The binder covered a largely hydrophobic patch on an ArsR-type helix-turn-helix protein from an unclassified Bacteroidota bacterium. One helix of the target supplied much of this surface, and the end of another helix, with nearby loop and strand residues, supplied the rest.

Target sequence: MKIVFELTGVNKFQNGGLNGELNGELNKGQQKVFKEIILKPGINASLISKKLNIPFSTVDKHIRVLLKLSIIERRGSKKTGGYYAI

Starting design, a 63-residue minibinder: MASFKELFKALVRIIRNSSSGKYSKKELRREIRELRKEFKKAKSPNPAAIRLAIKLLEELEKA

Predicted complex (target, then binder):
């Protein structure tokens, strides 16, 4: 991993308020996740993570935002449920 | 006077149709620009949802 040169200290350049995640790269990730739900109704977070090669915890975070925005909904049980665009 | 819900259904339709290749590039860009205009005018129960929709439309237009 060549990140050592990106600045060396791990905690020193990354504030707790990582605004880039909220404005930039998370926004693109949110777009990709929402698009997958649009294209494959009922898809779950695990399959989205695999298709997009995005970590599951990140996909789950994006889904929570999309639910809060009320543009997707979850249907079905916790085990067999999936996400749908409204 | 399209409702917020109707605007989002139109967004879903554009994304699905774009993915399946049903639009010409010219037609797609026109549809995107018209819908983006409507989202900018929309009554906004969720302004972040409007911003996400506009960003999705901008990305589709650039592609």
């Amino acid at each position: 991993m060549k990140i050592v040169f990106e600045l060396t200290g791990v905690n020193k350049f990354q504030n707790g308020g990582l605004n880039g995640e909220l404005n930039g790269e998370l926004n693109k990730g949110q777009q990709k996740v929402f698009k997958e739900i649009i294209l494959k109704p009922g898809i779950n977070a695990s399959l989205i993570s695999k298709k997009l090669n995005i970590p599951f915890s990140t996909v789950d975070k994006h889904i929570r935002v999309l639910l809060k925005l009320s543009i997707i909904e979850r249907r079905g049980s916790k085990k067999t449920g999936g996400y749908y665009a409204i | 006077m399209a409702s917020f819900k109707e605007l989002f259904k139109a967004l879903v339709r554009i994304i699905r149709n774009s993915s399946s290749g049903k639009y010409s590039k010219k037609e797609l860009r026109r549809e995107i620009r018209e819908l983006r205009k409507e989202f900018k005018k929309a009554k906004s129960p969720n302004p972040a949802a409007i911003r996400l929709a506009i960003k999705l439309l901008e990305e589709l237009e650039k592609a």

Every structure and every gain or loss of binding here came from computation, not experiment. The binder presented its first and third helices, plus a loop residue, to the target. Each mutant was built on the best design so far, the incumbent, and compared with it. Changes always refer to the binder, and the residues they touch belong to the target.

Mutant 1 combined p.Ile15Glu in the first helix with p.Leu52Lys in the third. Ile15 had rested on the target's Lys35 and Ile38, and Leu52 on Gln31. The pair was predicted to be strongly deleterious. No reliable complex emerged, possibly because burying charged groups costs them their water.

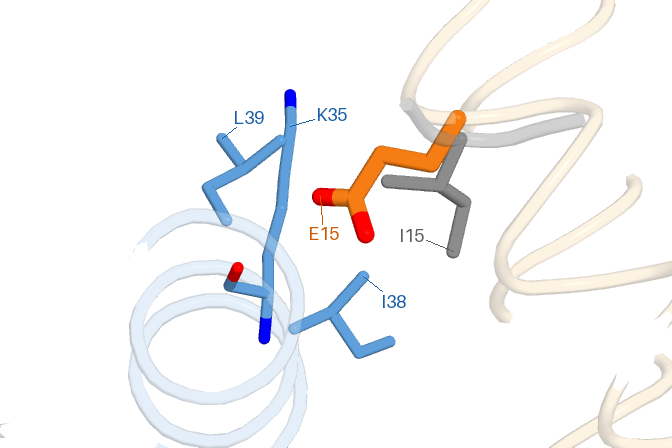
Binder change p.Ile15Glu on the earlier pose, with the old side chain gray, the new one orange and target Lys35, Ile38 and Leu39 blue. Dashes in these pictures mark polar contacts in a single prediction; the discussion ignores those that don't recur across predictions.

Mutant 2 carried p.Phe4Ala and p.Phe8Lys in the first helix, where both rings had touched Ile71 and Phe8 had also met Phe34. It was less likely to bind, by the model. The binder shifted, Ala4 made no lasting contact, and Lys8 hydrogen-bonded to the Ala85 backbone. That bond apparently could not replace the lost nonpolar packing.

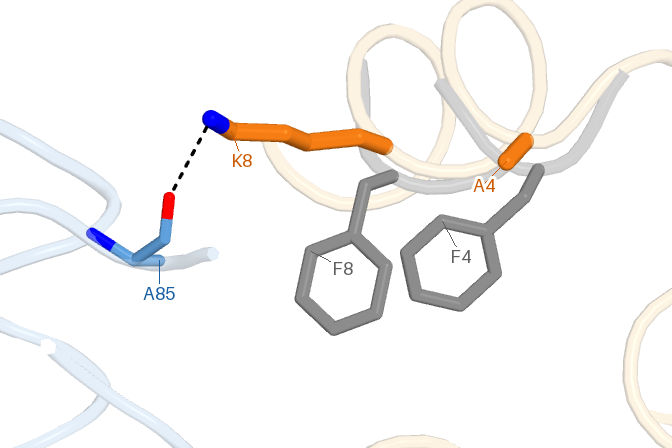
Changes p.Phe8Lys and p.Phe4Ala with target Ala85.

In mutant 3, p.Ile15Gln replaced the side chain on Lys35 and Ile38, while p.Ala48Ile enlarged a third-helix residue that grazed Leu69. Together they were predicted to diminish binding sharply. The model could not place the binder with confidence. A polar amide may have been a poor partner for Ile38, though the other change could also have mattered.

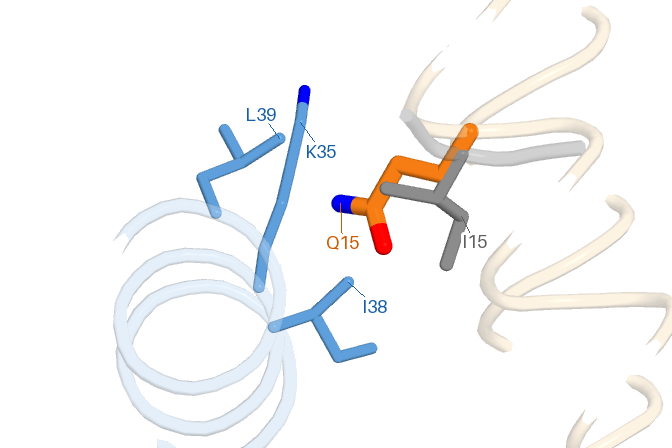
Change p.Ile15Gln on the earlier pose, near target Lys35, Ile38 and Leu39.

Mutant 4 paired p.Ile15Val, at that same contact, with p.Glu59Asp, where the third helix brushed Gln31. It was superior by the score and became the incumbent. Val15 kept both partners and added Leu39, while Asp59 formed a salt bridge with Lys28, although binder Leu56 left Gln31. Either a closer nonpolar fit or the charge pair could have helped.

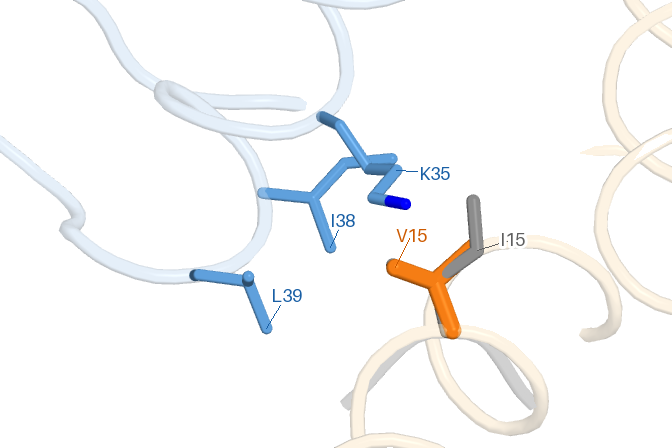
Change p.Ile15Val beside target Lys35, Ile38 and Leu39.

Mutant 5 introduced p.Ala48Phe and p.Lys55Ser in the third helix. Ala48 had only skimmed Leu69, and Lys55 had leaned on Leu26. The predicted effect was neutral, so the incumbent stayed. In a shifted pose, Phe48 reached Asn27, Gln30, Val65 and Leu69, and Ser55 hydrogen-bonded to Gln31. Losing the binder's Asn46 hydrogen bond and Asp59 salt bridge may have cancelled those gains.

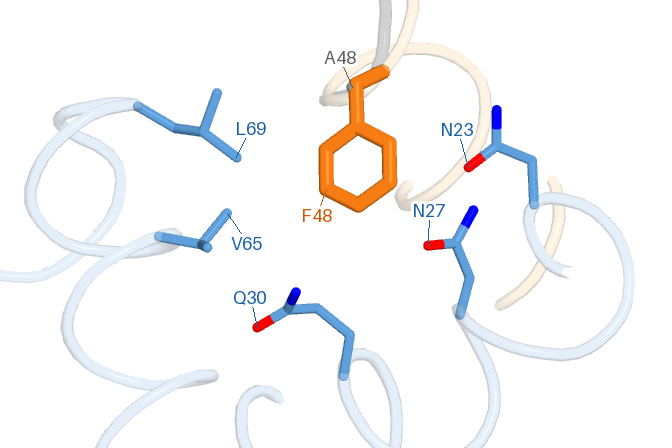
Change p.Ala48Phe among target Asn27, Gln30, Val65 and Leu69.

Mutant 6 made p.Asn46Gly and p.Arg51Leu. Asn46, in a loop, had touched Leu69 and hydrogen-bonded to its backbone, while Arg51 had little more than grazed Leu26. The model predicted diminished binding. Neither replacement held a contact, and the Asp59 salt bridge disappeared. Glycine, having no side chain, may have left this edge of the interface loose.

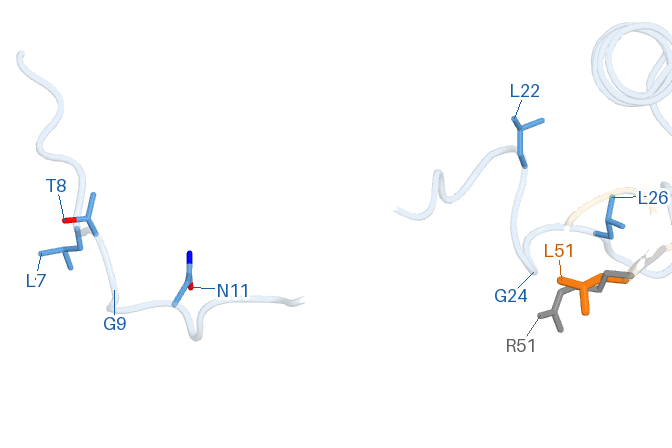
Change p.Arg51Leu with target Leu22, Gly24 and Leu26.

Mutant 7 moved an aromatic ring between helices through p.Phe8Leu and p.Leu52Phe. Phe8 had lain against Phe34 and Ile71, and Leu52 against Gln31. The exchange was predicted to be beneficial, and this became the incumbent. Leu8 settled on Ile71 and Ile86, Phe52 spanned Gln30, Gln31, Phe34, Leu66, Leu69 and Ile71, and Asp59 gained a hydrogen bond to Gln31. The ring seemed to fill a hydrophobic hollow, perhaps helped by the smaller residue at 8.

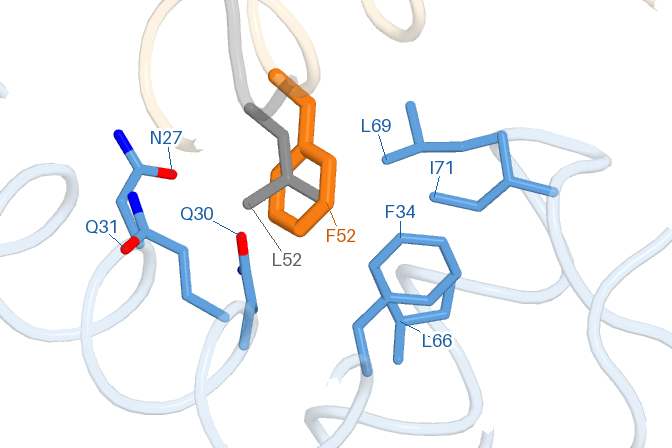
Change p.Leu52Phe amid target Gln30, Gln31, Phe34, Leu66, Leu69 and Ile71.

For mutant 8, the changes were p.Val15Leu, on Lys35 and Ile38, and p.Leu56Glu, on Gln31 and Phe34. By the model, it was far less likely to bind. Glu56 made a salt bridge with Lys35, but the binder moved, and both Leu15 and Arg16 lost hold of Ile38. The charge pair was probably poor compensation for uncovering Phe34 and Ile38.

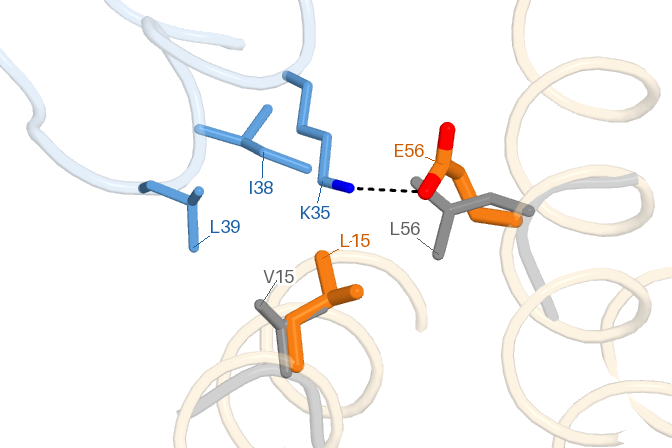
Change p.Val15Leu, shown with p.Leu56Glu, near target Lys35, Ile38 and Leu39.

Mutant 9 combined p.Leu8Ser, at the contact with Ile71 and Ile86, and p.Lys55Glu, at the fringe of Gln31. It was much inferior by the score. Ser8 retained only Ile86, and Glu55 stayed peripheral. Serine was presumably too small and polar to cover two isoleucines, although the charge reversal could have contributed.

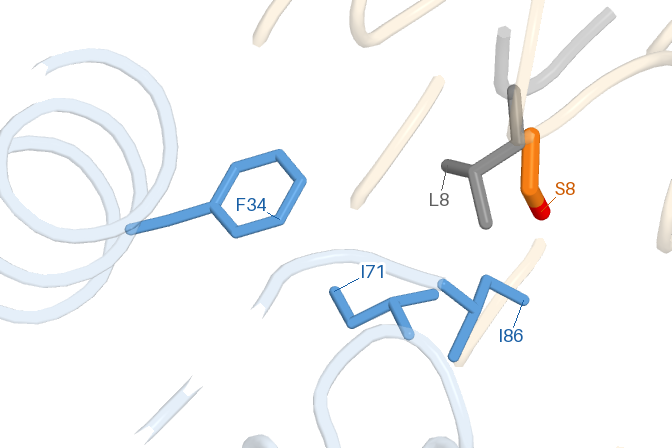
Change p.Leu8Ser facing target Phe34, Ile71 and Ile86.

Mutant 10 carried p.Leu8Met and p.Phe52Ile, altering the leucine on Ile71 and Ile86 and the ring in the hollow beside Phe34. A large loss of binding was predicted. Met8 hardly reached the target, and Ile52 kept Phe34, Leu69 and Ile71 but traded Gln30, Gln31 and Leu66 for Gly24 and Leu26. Both replacements were hydrophobic, which suggested that shape mattered too.

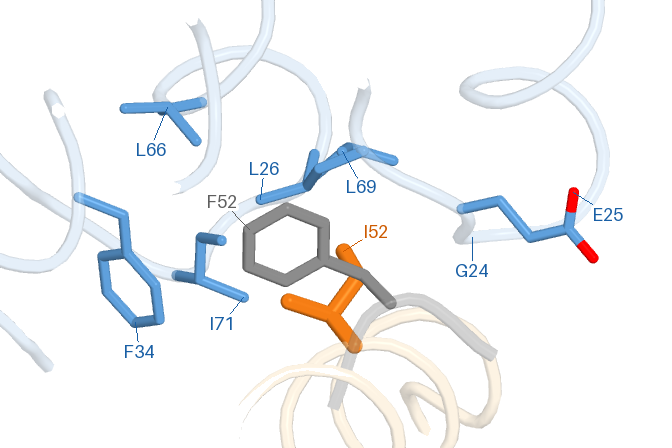
Change p.Phe52Ile with target Gly24, Leu26, Phe34, Leu66, Leu69 and Ile71.

Those same two contacts received p.Leu8Tyr and p.Phe52His in mutant 11. This combination was predicted to be highly deleterious, and it yielded no trustworthy pose. Tyrosine may have crowded the retained interface, while histidine brought polar nitrogens to a greasy site.

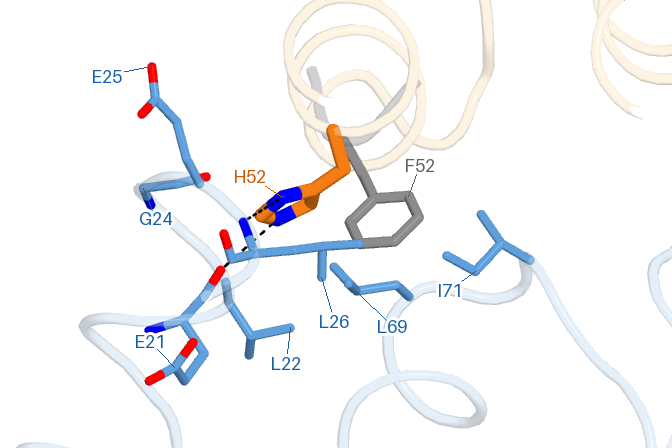
Change p.Phe52His with target Leu26, Leu69 and Ile71.

Mutant 12 had p.Ala49Phe and p.Leu56Ser, both in the third helix. Ala49 had sat against Leu69, and Leu56 against Gln31 and Phe34. The model rated it much less likely to bind and found no convincing arrangement. A ring may not have fitted where a methyl group had, and serine offered Phe34 little cover.

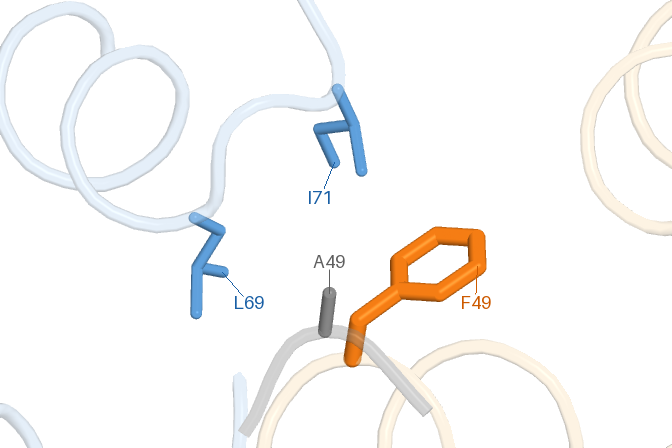
Change p.Ala49Phe next to target Leu69 and Ile71.

Mutant 13 joined p.Leu11Val, at a first-helix residue just touching Phe34, to p.Phe52His in the hollow. It came out far inferior by the score. The pose moved, Val11 lacked a stable contact, and His52 kept only Gln30 and Leu69. Alongside mutant 11, this suggested that a smaller, polar ring could not stand in for phenylalanine, though histidine was never tried alone.

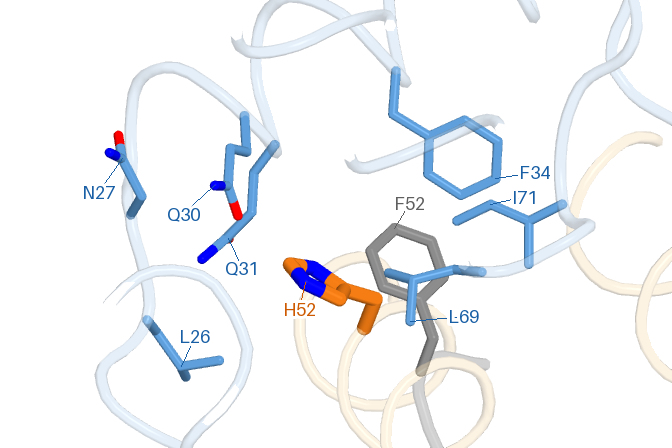
Change p.Phe52His near target Gln30, Gln31, Phe34, Leu69 and Ile71.

In mutant 14, p.Val15Trp altered the contact with Lys35 and Ile38, and p.Leu56Thr the one with Gln31 and Phe34. Binding was predicted to diminish greatly. Trp15 spread onto Gln31 and Phe34, but Thr56 scarcely met Gln31, and binder Ser19 lost Leu39. The bulky indole may have disturbed the fit while threonine gave up useful packing.

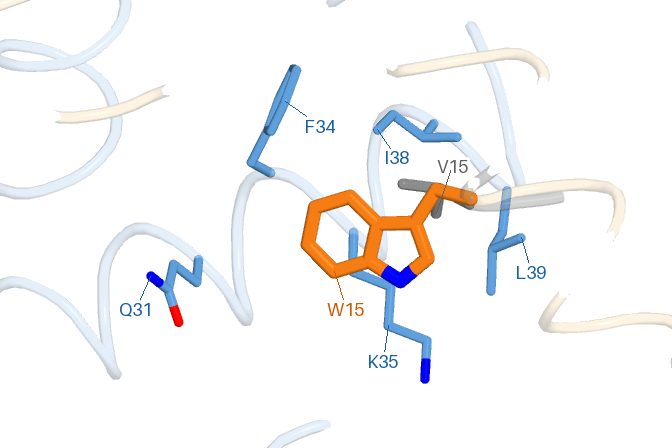
Change p.Val15Trp against target Gln31, Phe34, Lys35, Ile38 and Leu39.

Mutant 15 brought p.Leu56Phe, again over Gln31 and Phe34, and p.Glu58Asp, at a residue with no lasting target contact. The pair was predicted to boost binding and took over as the incumbent. Phe56 kept the same partners, Asp58 stayed clear, and Val15 regained Leu39, which it had lost in mutant 7. These similar contacts did not fully explain the gain, but a broader ring against Phe34 was a plausible cause.

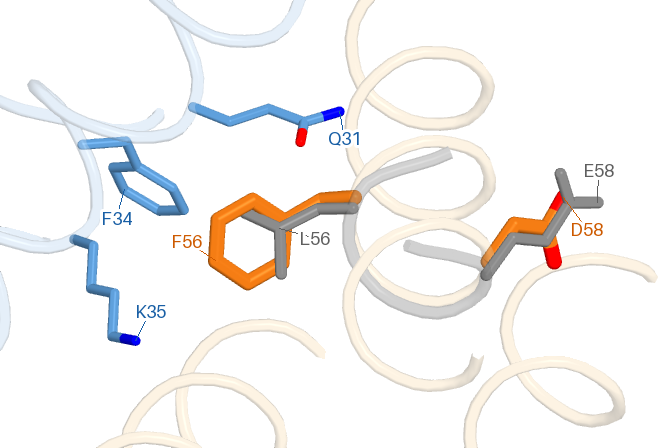
Changes p.Leu56Phe and p.Glu58Asp with target Gln31, Phe34 and Lys35.

Mutant 16 made p.Ser18Asp in the first helix and p.Ser44Asp in a loop, where neither serine had engaged the target. It was about as likely to bind as the incumbent, by the model, and was not kept. The aspartates also stayed off the interface, presumably facing water.

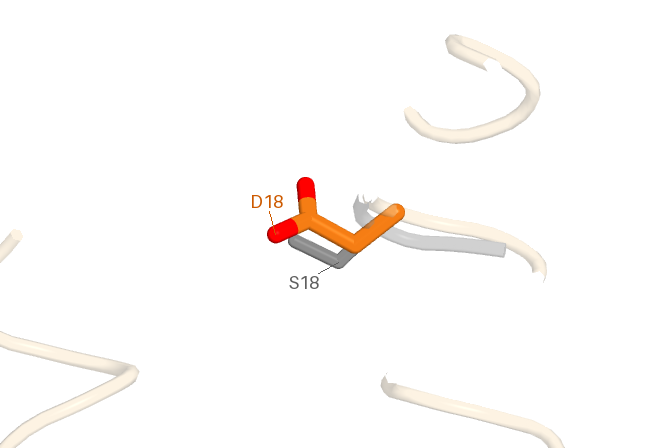
Change p.Ser18Asp, with no target residue close enough to draw.

Mutant 17 paired p.Met1Pro, at the free amino terminus, with p.Lys55Asn, which replaced a glancing contact with Gln31. The changes were predicted to be neutral, leaving the incumbent in place. Pro1 made no contact and Asn55 remained marginal, so there was probably little to gain or lose.

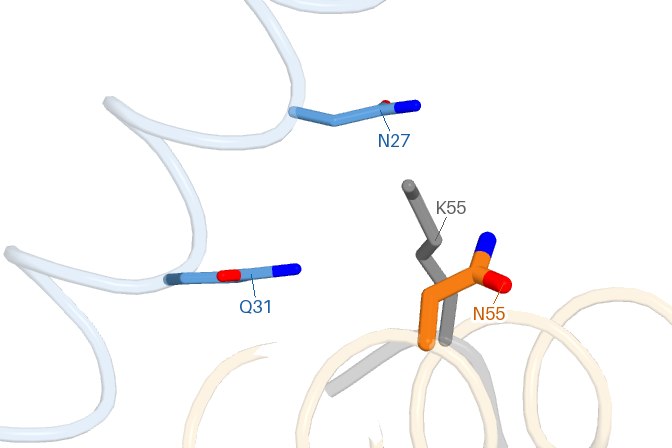
Change p.Lys55Asn near target Asn27 and Gln31.

Mutant 18 carried p.Leu8Gln and p.Arg16Ser in the first helix. Leu8 had covered Ile71 and Ile86, and Arg16 had hydrogen-bonded to the Ile38 backbone. The result was inferior by the score. Gln8 touched Ile71 and bonded to its backbone but left Ile86, while Ser16 only skimmed Ile38 and Leu39. As in mutant 2, a new hydrogen bond seemed insufficient to offset the lost contacts.

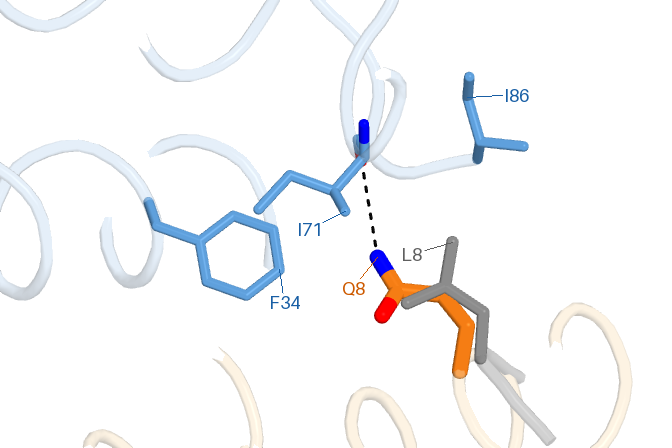
Change p.Leu8Gln beside target Phe34, Ile71 and Ile86.

Mutant 19 trimmed two side chains with p.Val15Ala and p.Ala48Gly. Val15 had met Lys35, Ile38 and Leu39, and Ala48 had brushed Leu69. This was predicted to be severely deleterious. Ala15 reached only Ile38, and Asp59 let go of Gln31. Alanine probably underfilled the site, and glycine may have weakened the third helix.

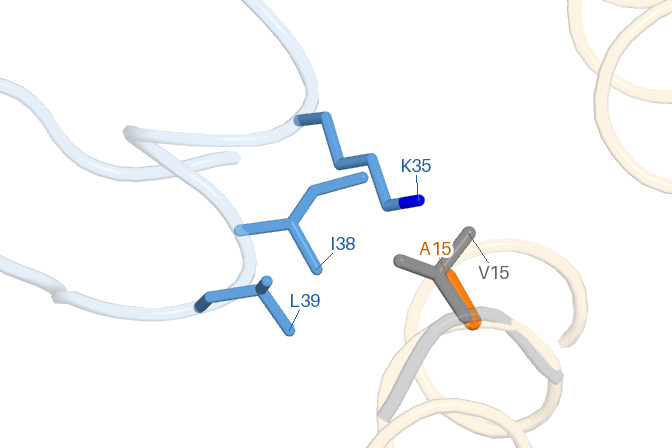
Change p.Val15Ala facing target Lys35, Ile38 and Leu39.

The best design overall was mutant 15, which accumulated p.Phe8Leu, p.Ile15Val, p.Leu52Phe, p.Leu56Phe, p.Glu58Asp and p.Glu59Asp. It was far superior to the start by the score, with a confidently predicted interface.

Final sequence: MASFKELLKALVRIVRNSSSGKYSKKELRREIRELRKEFKKAKSPNPAAIRFAIKFLDDLEKA

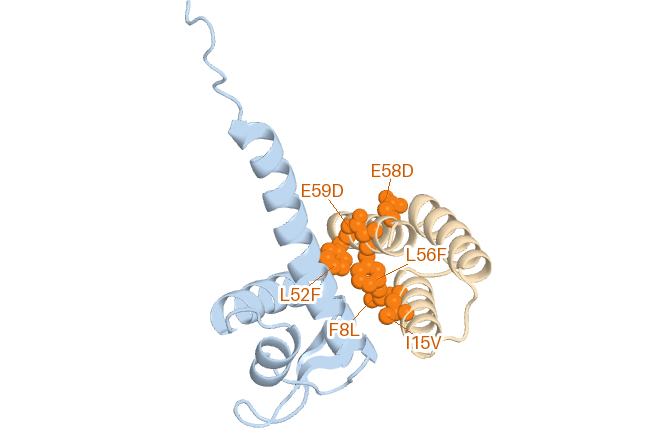
The final complex, with the target pale blue, the binder pale orange and side chains differing from the start as orange spheres.

Because changes came in pairs, individual preferences remained inferences. The predictions favored a binder that covered the target's Phe34, Ile38, Leu69 and Ile71 with well-fitted nonpolar side chains. On the third helix, that meant phenylalanine at binder position 52 in the hollow, another at 56 over Gln31 and Phe34, and a small alanine at 49. On the first, it meant leucine at 8 against Ile71 and Ile86 and compact, branched valine at 15, flanked by Phe4, Leu11 and Val12.

At the rim, the favored design kept hydrogen bonds from its Arg16, Asn46 and Asp59 to the target's Ile38 backbone, Leu69 backbone and Gln31, respectively. Binder positions 1, 18 and 44 appeared tolerant. The predictions argued against polar or charged residues at 8, 15, 52 and 56, against a much larger or smaller side chain at 15, and against giving up hydrophobic packing for a lone salt bridge or hydrogen bond.